Side-chain substitutions in a nanobody designed against an Fe2OG dioxygenase

The starting design is a 117-residue nanobody modelled against an Fe2OG dioxygenase domain-containing protein from Betaproteobacteria. All structures and binding effects here are computed, and none is measured.

Target sequence: MTAHLTDALLERGWVVDTTLFSREDVAALRVACEAEWRDGKFHEAATGRAEGQRRRAEIRSDSVLWLDEARPSPALSRYFAILDEIRVAVNRQLFLGLHDLEAHFAVFPEGTFYKKHLDRFRDDDARTLTAVLYLNEAWQPENGGQMRLYLDEDCTDYRDIEPEAGTLALFLSGRFWHEVLPARCPRLSVTGWFRRRNESLPW

Starting design: EVQLVESGGGLVQPGRSLTLSCAASGSTIIDYVMGWYRQAPGKQRELVAAIEGSRIYYADSVKGRFTISRDNAKNSIYLQMNSLRPEDTALYYCARLDLGPDSRNYWGQGTQVTVSS

Computed backbone of the complex, before any changes:
Amino acid sequence: MTAHLTDALLERGWVVDTTLFSREDVAALRVACEAEWRDGKFHEAATGRAEGQRRRAEIRSDSVLWLDEARPSPALSRYFAILDEIRVAVNRQLFLGLHDLEAHFAVFPEGTFYKKHLDRFRDDDARTLTAVLYLNEAWQPENGGQMRLYLDEDCTDYRDIEPEAGTLALFLSGRFWHEVLPARCPRLSVTGWFRRRNESLPW
Amino acid sequence: EVQLVESGGGLVQPGRSLTLSCAASGSTIIDYVMGWYRQAPGKQRELVAAIEGSRIYYADSVKGRFTISRDNAKNSIYLQMNSLRPEDTALYYCARLDLGPDSRNYWGQGTQVTVSS
């Protein structure tokens, strides 16, 4: 059921859903994420674009593992299938022209954060819709690690989203400033970015 | 202060045609997604047709019967609706969609199309 997602995205550009991923789906993704973490497969995340990309721990301090849609595990196959249903529904209702998805696991070890940013850099970036699925069971508010989604351009009004297992946040990548507040416990997520087909524009 | 004003709705018999117009003021439409939505009583709002530059979309239910067009000089879009059916009865809205920072969608007040014998 995606009607509630597309209605909310059309009206305000963001939505938080707790119904699309089952507890079993999330548990399987968490197990996969933890296994890859133990196997040393993650890399410290970079910021910037293309030739300007580099690690900037003062801006973000998470580690990521980029996912390969061509060779998905069973857990990832479910993740990609659900996101494809979202892509089709969003294209039909909002005419966004979403073509493909890039996605990664992210781990925020204790004490880590990601400062306020936009996911899409101007109109020369193809990222259009951000989808964040959280994998952490029984997250307590005192653990920090909320995604603070700013609802206005002045970043004075916001919504804090707890990184609780099964929570899916969707928002327009070029519109909503956001940050990850410092986490006091390891914090796991899967982040995907739907991109438009107009990748021939300069960027 | 962007305003969208729809016109051209009315009561018509099945098989006839109507042209809807949407005139925009307060900002140009040339760089935006412009679309026609419709909503019948008790139904979810449905995107019928949309245009952005040379990209055009039609809902399956209207392909081959409806044509969206844009006139940049008049800052307007149009929906030519041919071979109308009773199930096309709805309130039709013009929309300007914007995906960028500070974006907001703008909606007209709607124009009623009723297809009945």

Numbering runs sequentially along each chain, not by an antibody scheme. The binder surrounds the target's loop residue F95 with V33 from CDR1, framework L47, and A50, R55 and Y57 from CDR2. Nearby, binder E52 forms a salt bridge with target R196. Framework residues Y37 and W107 rest on the target's helical L10, while CDR3 reaches target L96, E153 and R175.

Is binding to the target preserved in the R55→Y variant? No, predicted binding is greatly reduced. In the starting design, this CDR2 arginine lies against target F95, despite the like charge of target R196 nearby. Tyrosine removes that charge, but the variant cannot be placed reliably on the target, so no new contacts explain the loss.

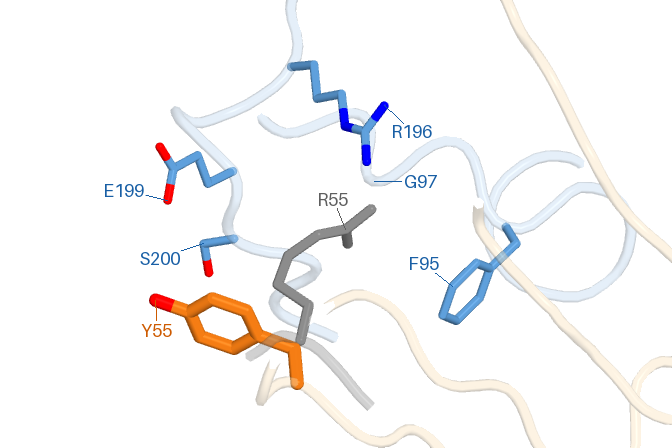
R55→Y near target F95 and R196, with the old side chain gray, the new one orange and target residues blue. In every panel, a dashed line is a polar contact in that particular model; the description keeps to bonds found in a majority of the models.

How does R55→S look for binding? Poor; predicted binding deteriorates. Serine is probably too short to cover target F95 as arginine's long chain does, although this variant's position on the target is also uncertain.

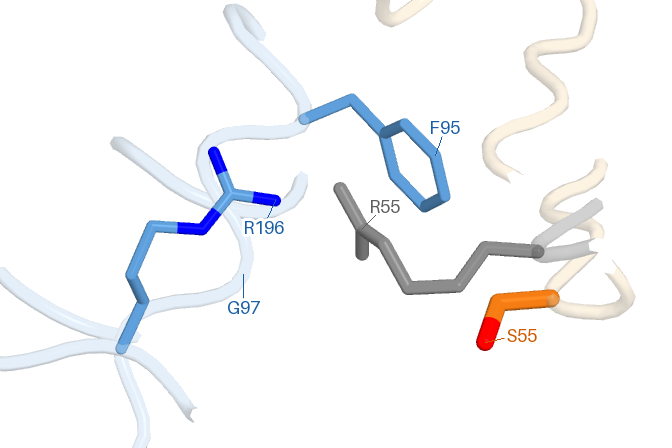
R55→S near target F95, G97 and R196.

Does A50→W/P101→N compromise binding relative to the running best? Yes, it is predicted to compromise it severely. Binder A50 sits against target F95, while P101 in CDR3 only grazes target G174 and R175. The variant has no dependable binding arrangement. Tryptophan may crowd F95, but this trial cannot separate the two substitutions.

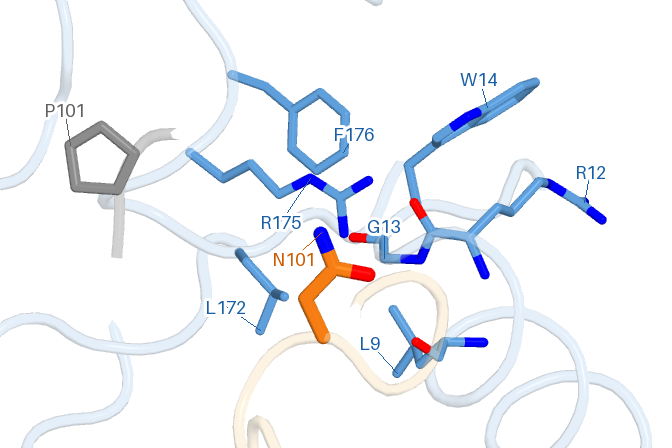
P101→N, with the variant overlaid on the earlier design's pose, near target L9, L172 and R175.

Is R55→S/Y57→K a neutral change as far as binding goes? No, it is predicted to be highly detrimental. Both original side chains lean on target F95, and no trustworthy placement emerges without them. The loss exceeds that of R55→S alone, suggesting that a charged lysine is a poor stand-in for the aromatic ring at position 57.

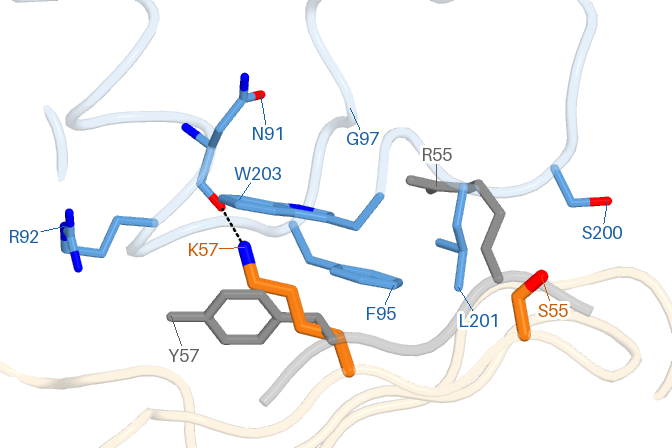
R55→S/Y57→K near target N91, R92 and F95.

Is binding preserved in the V33→I variant? Preserved and improved, by prediction. Valine in CDR1 contacts target F95, whereas isoleucine, one carbon larger, reaches target L96 as well. Binder L99 meanwhile shifts its packing from target L96 to L172. Fuller coverage of this hydrophobic patch is a likely reason for the gain, and the variant becomes the running best.

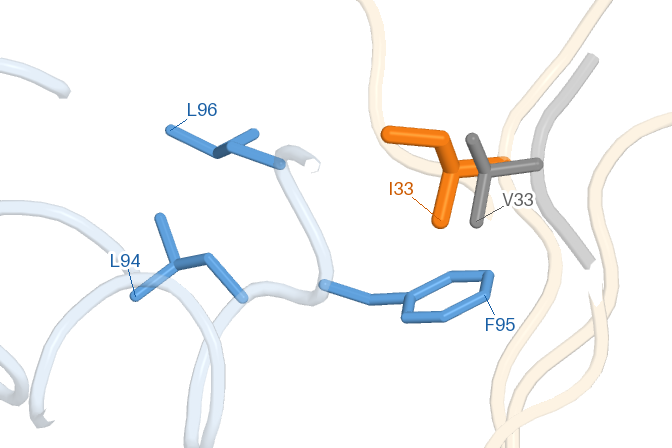
V33→I near target L94, F95 and L96.

How does I51→L/S103→G look for binding? Promising: modelled binding improves, and both substitutions are carried forward. Position 51 in CDR2 hardly meets target F95 with either side chain, and position 103 in CDR3 keeps its backbone hydrogen bond to target R175. Binder L99 loses a contact with target T128. These contacts do not explain the gain, and neither substitution can be credited alone.

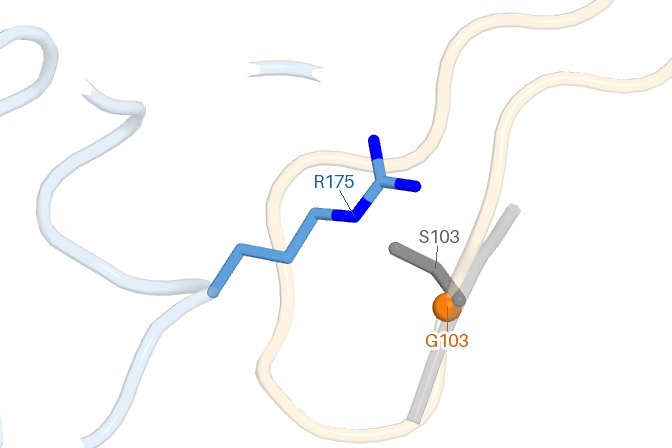
S103→G beside target R175.

Does A50→F compromise binding relative to the running best? Yes, the predicted loss is large. Alanine's methyl group fits against target F95, and with phenylalanine the binder has no reliable placement. Together with the earlier tryptophan variant, this suggests there is no room here for a bulky ring.

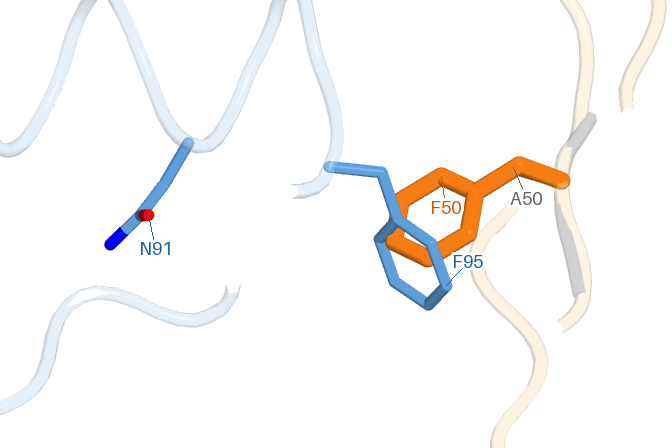
A50→F, with the variant overlaid on the earlier design's pose, near target N91 and F95.

Is P101→I neutral for binding? No, it is computed to be detrimental. In the running best, this proline rests on target L118. Isoleucine keeps that contact and adds a hydrogen bond between its backbone and that of target G174, so the contacts do not account for the loss. Proline's rigidity may help shape CDR3.

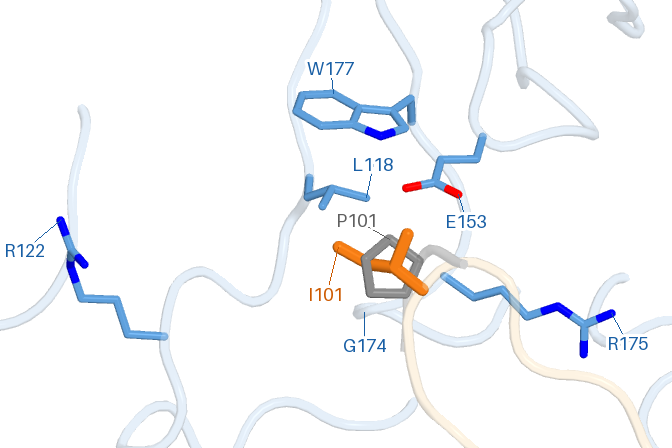
P101→I near target L118, G174 and R175.

Is binding preserved in the I56→F variant? Yes, predicted binding is essentially preserved. Either side chain at this CDR2 position only brushes target F95, so the ring seems to add little. The running best keeps isoleucine.

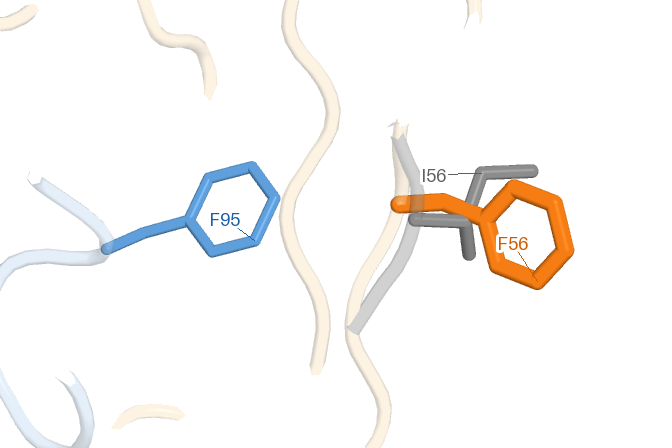
I56→F near target F95.

How does R55→L/R104→K look for binding? Poor; binding is expected to weaken. In the running best, R55 both lies against target F95 and hydrogen-bonds to its backbone. Leucine gives up these interactions and touches target P202 instead. Position 104 in CDR3 has only marginal contact with target R175 before and after, making position 55 the likelier cause, though the trial does not isolate it.

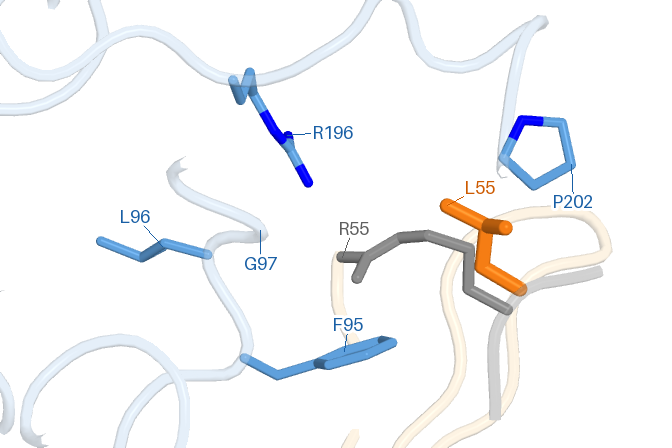
R55→L near target F95, R196 and P202.

Does D102→G compromise binding relative to the running best? No, it is a predicted improvement. Aspartate in CDR3 puts a negative charge near target E153, which is also negative. Glycine only skims target E153 and R175, and binder D98 gains a backbone hydrogen bond to R175. Relief of charge repulsion is a plausible explanation, and G102 joins the running best.

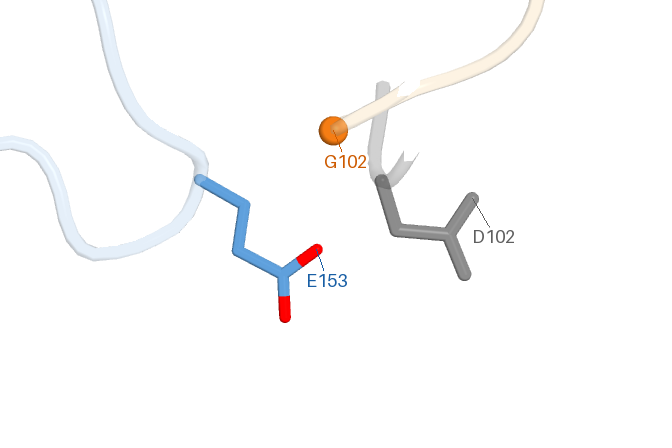
D102→G beside target E153.

Is E52→Y a neutral change for binding? No, the modelled effect is detrimental. The CDR2 glutamate forms a salt bridge with target R196, whereas tyrosine merely grazes target F95. Binder I33 also loses contact with target L96, and binder R55 loses its hydrogen bond to F95. A new backbone hydrogen bond between binder G102 and target R175 apparently cannot compensate.

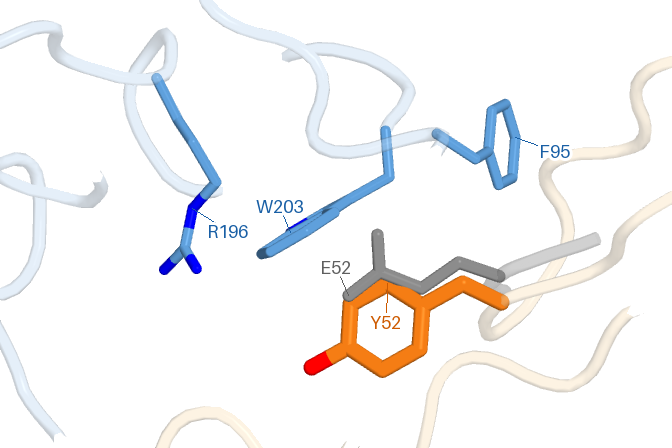
E52→Y near target F95, R196 and W203.

Is binding preserved in the I33→T variant? No, it is predicted to fall. Isoleucine covers target F95 and L96, while the smaller, polar threonine scarcely reaches F95. Binder L47 picks up contact with F95, but binder L97 loses target L94, and binder N105 loses its hydrogen bond to target L9. Like the comparison with valine, this points to a need for enough nonpolar bulk at position 33.

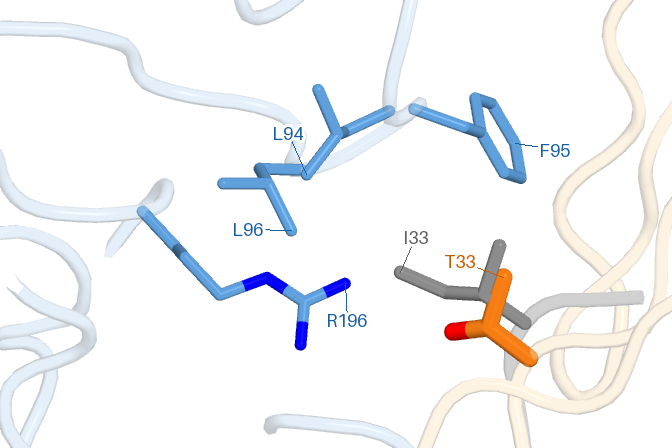
I33→T near target L94, F95 and L96.

How does S54→T/G100→P look for binding? Poor; computed binding declines. Position 54 in CDR2 makes no lasting target contact in either form. In CDR3, G100 lightly touches target G174 and R175, while proline settles against target T128. Binder L99 trades target L172 for R196, binder P101 leaves target L118, and binder D98 loses its bond to target R175. Proline may distort the loop, though its effect is not tested alone.

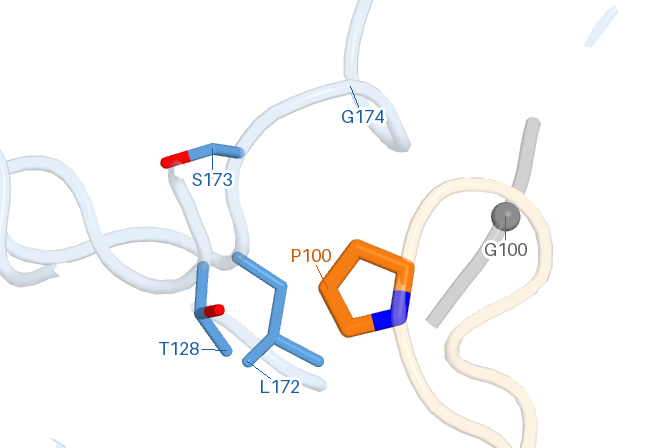
G100→P near target T128, L172 and G174.

Does L99→Y/N105→M compromise binding relative to the running best? Yes, according to the prediction. Tyrosine retains leucine's contacts with target L96 and L172 and adds packing and a hydrogen bond at target L94, but loses the backbone bond to target R175. Methionine cannot reproduce asparagine's hydrogen bonds to R175 and the backbone of target L9 and L10. Binder D98 also lets go of R175. The lost hydrogen bonds may outweigh the new contacts, but neither substitution can be singled out.

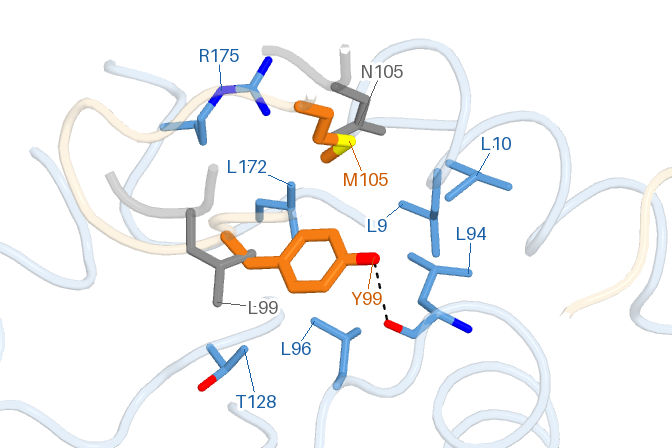
L99→Y/N105→M near target L9, L10, L94, L96, L172 and R175.

Is G102→N neutral as far as binding goes? Yes, it is predicted to be about neutral. Asparagine lies against target E153 and makes a backbone hydrogen bond with target R175, where glycine hardly touches either. That both uncharged residues fare alike supports the idea that aspartate's charge is the liability. The running best keeps glycine.

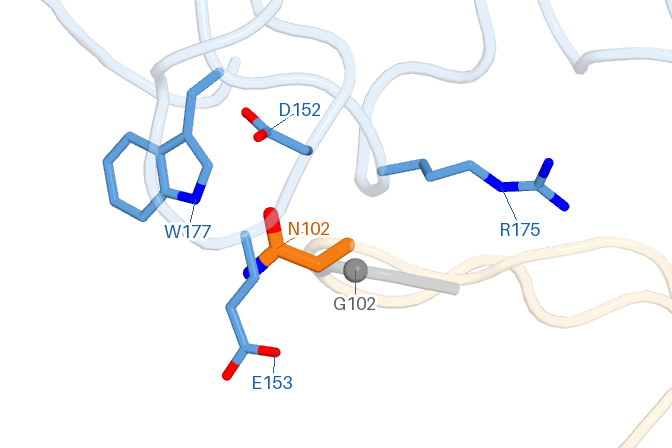
G102→N near target E153 and R175.

Is binding preserved when R55→Y is made in the current running best? No, predicted binding is reduced. Tyrosine makes only glancing contact with target F95 and E199, losing arginine's packing and hydrogen bond at F95. Those interactions appear to be worth more than avoiding the like charge of target R196.

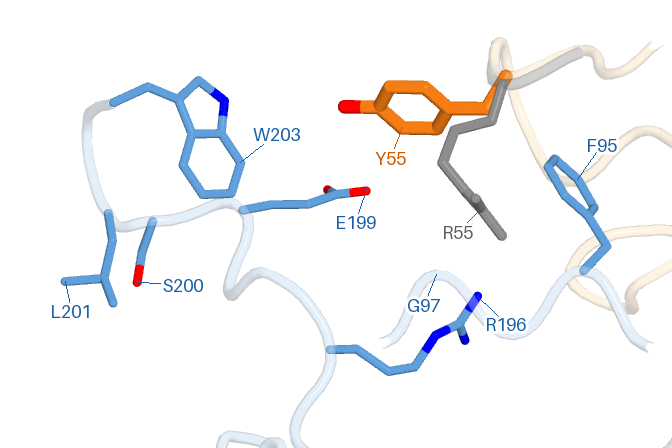
R55→Y near target F95, R196 and E199.

The best design overall carries V33→I/I51→L/D102→G/S103→G. It is predicted to bind far better than the start, and its interface is modelled with confidence.

Final design: EVQLVESGGGLVQPGRSLTLSCAASGSTIIDYIMGWYRQAPGKQRELVAALEGSRIYYADSVKGRFTISRDNAKNSIYLQMNSLRPEDTALYYCARLDLGPGGRNYWGQGTQVTVSS

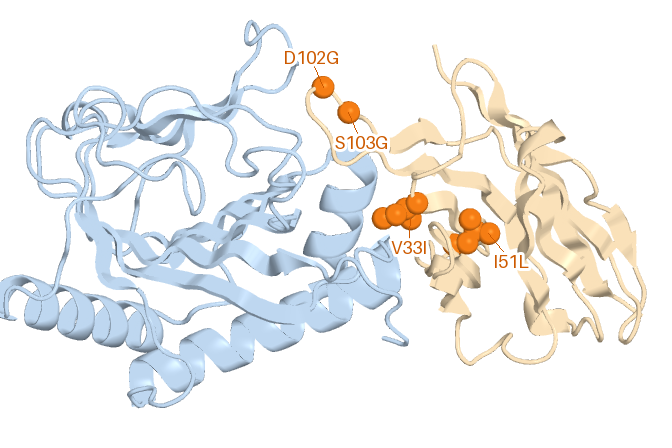
The final complex, with the target pale blue, the binder pale orange and side chains that differ from the start as orange spheres.

The predictions favor a binder that fits closely around target F95 and L96, with hydrophobic isoleucine at 33, small alanine at 50, arginine at 55 and probably an aromatic ring at 57. Beside them, glutamate at 52 pairs with target R196. In CDR3, they favor an uncharged residue at 102 near target E153 and proline at 101 against target L118. The best design also has L99 on target L96 and L172, glycines at 100 and 103, and N105 hydrogen-bonded to target L9, L10 and R175, though these positions are tested only in paired substitutions. Framework Y37 and W107 cover target L10 and are never varied. The predictions argue against bulky rings at 50, a small polar residue at 33, negative charge at 102, and giving up the interactions of binder E52 or R55.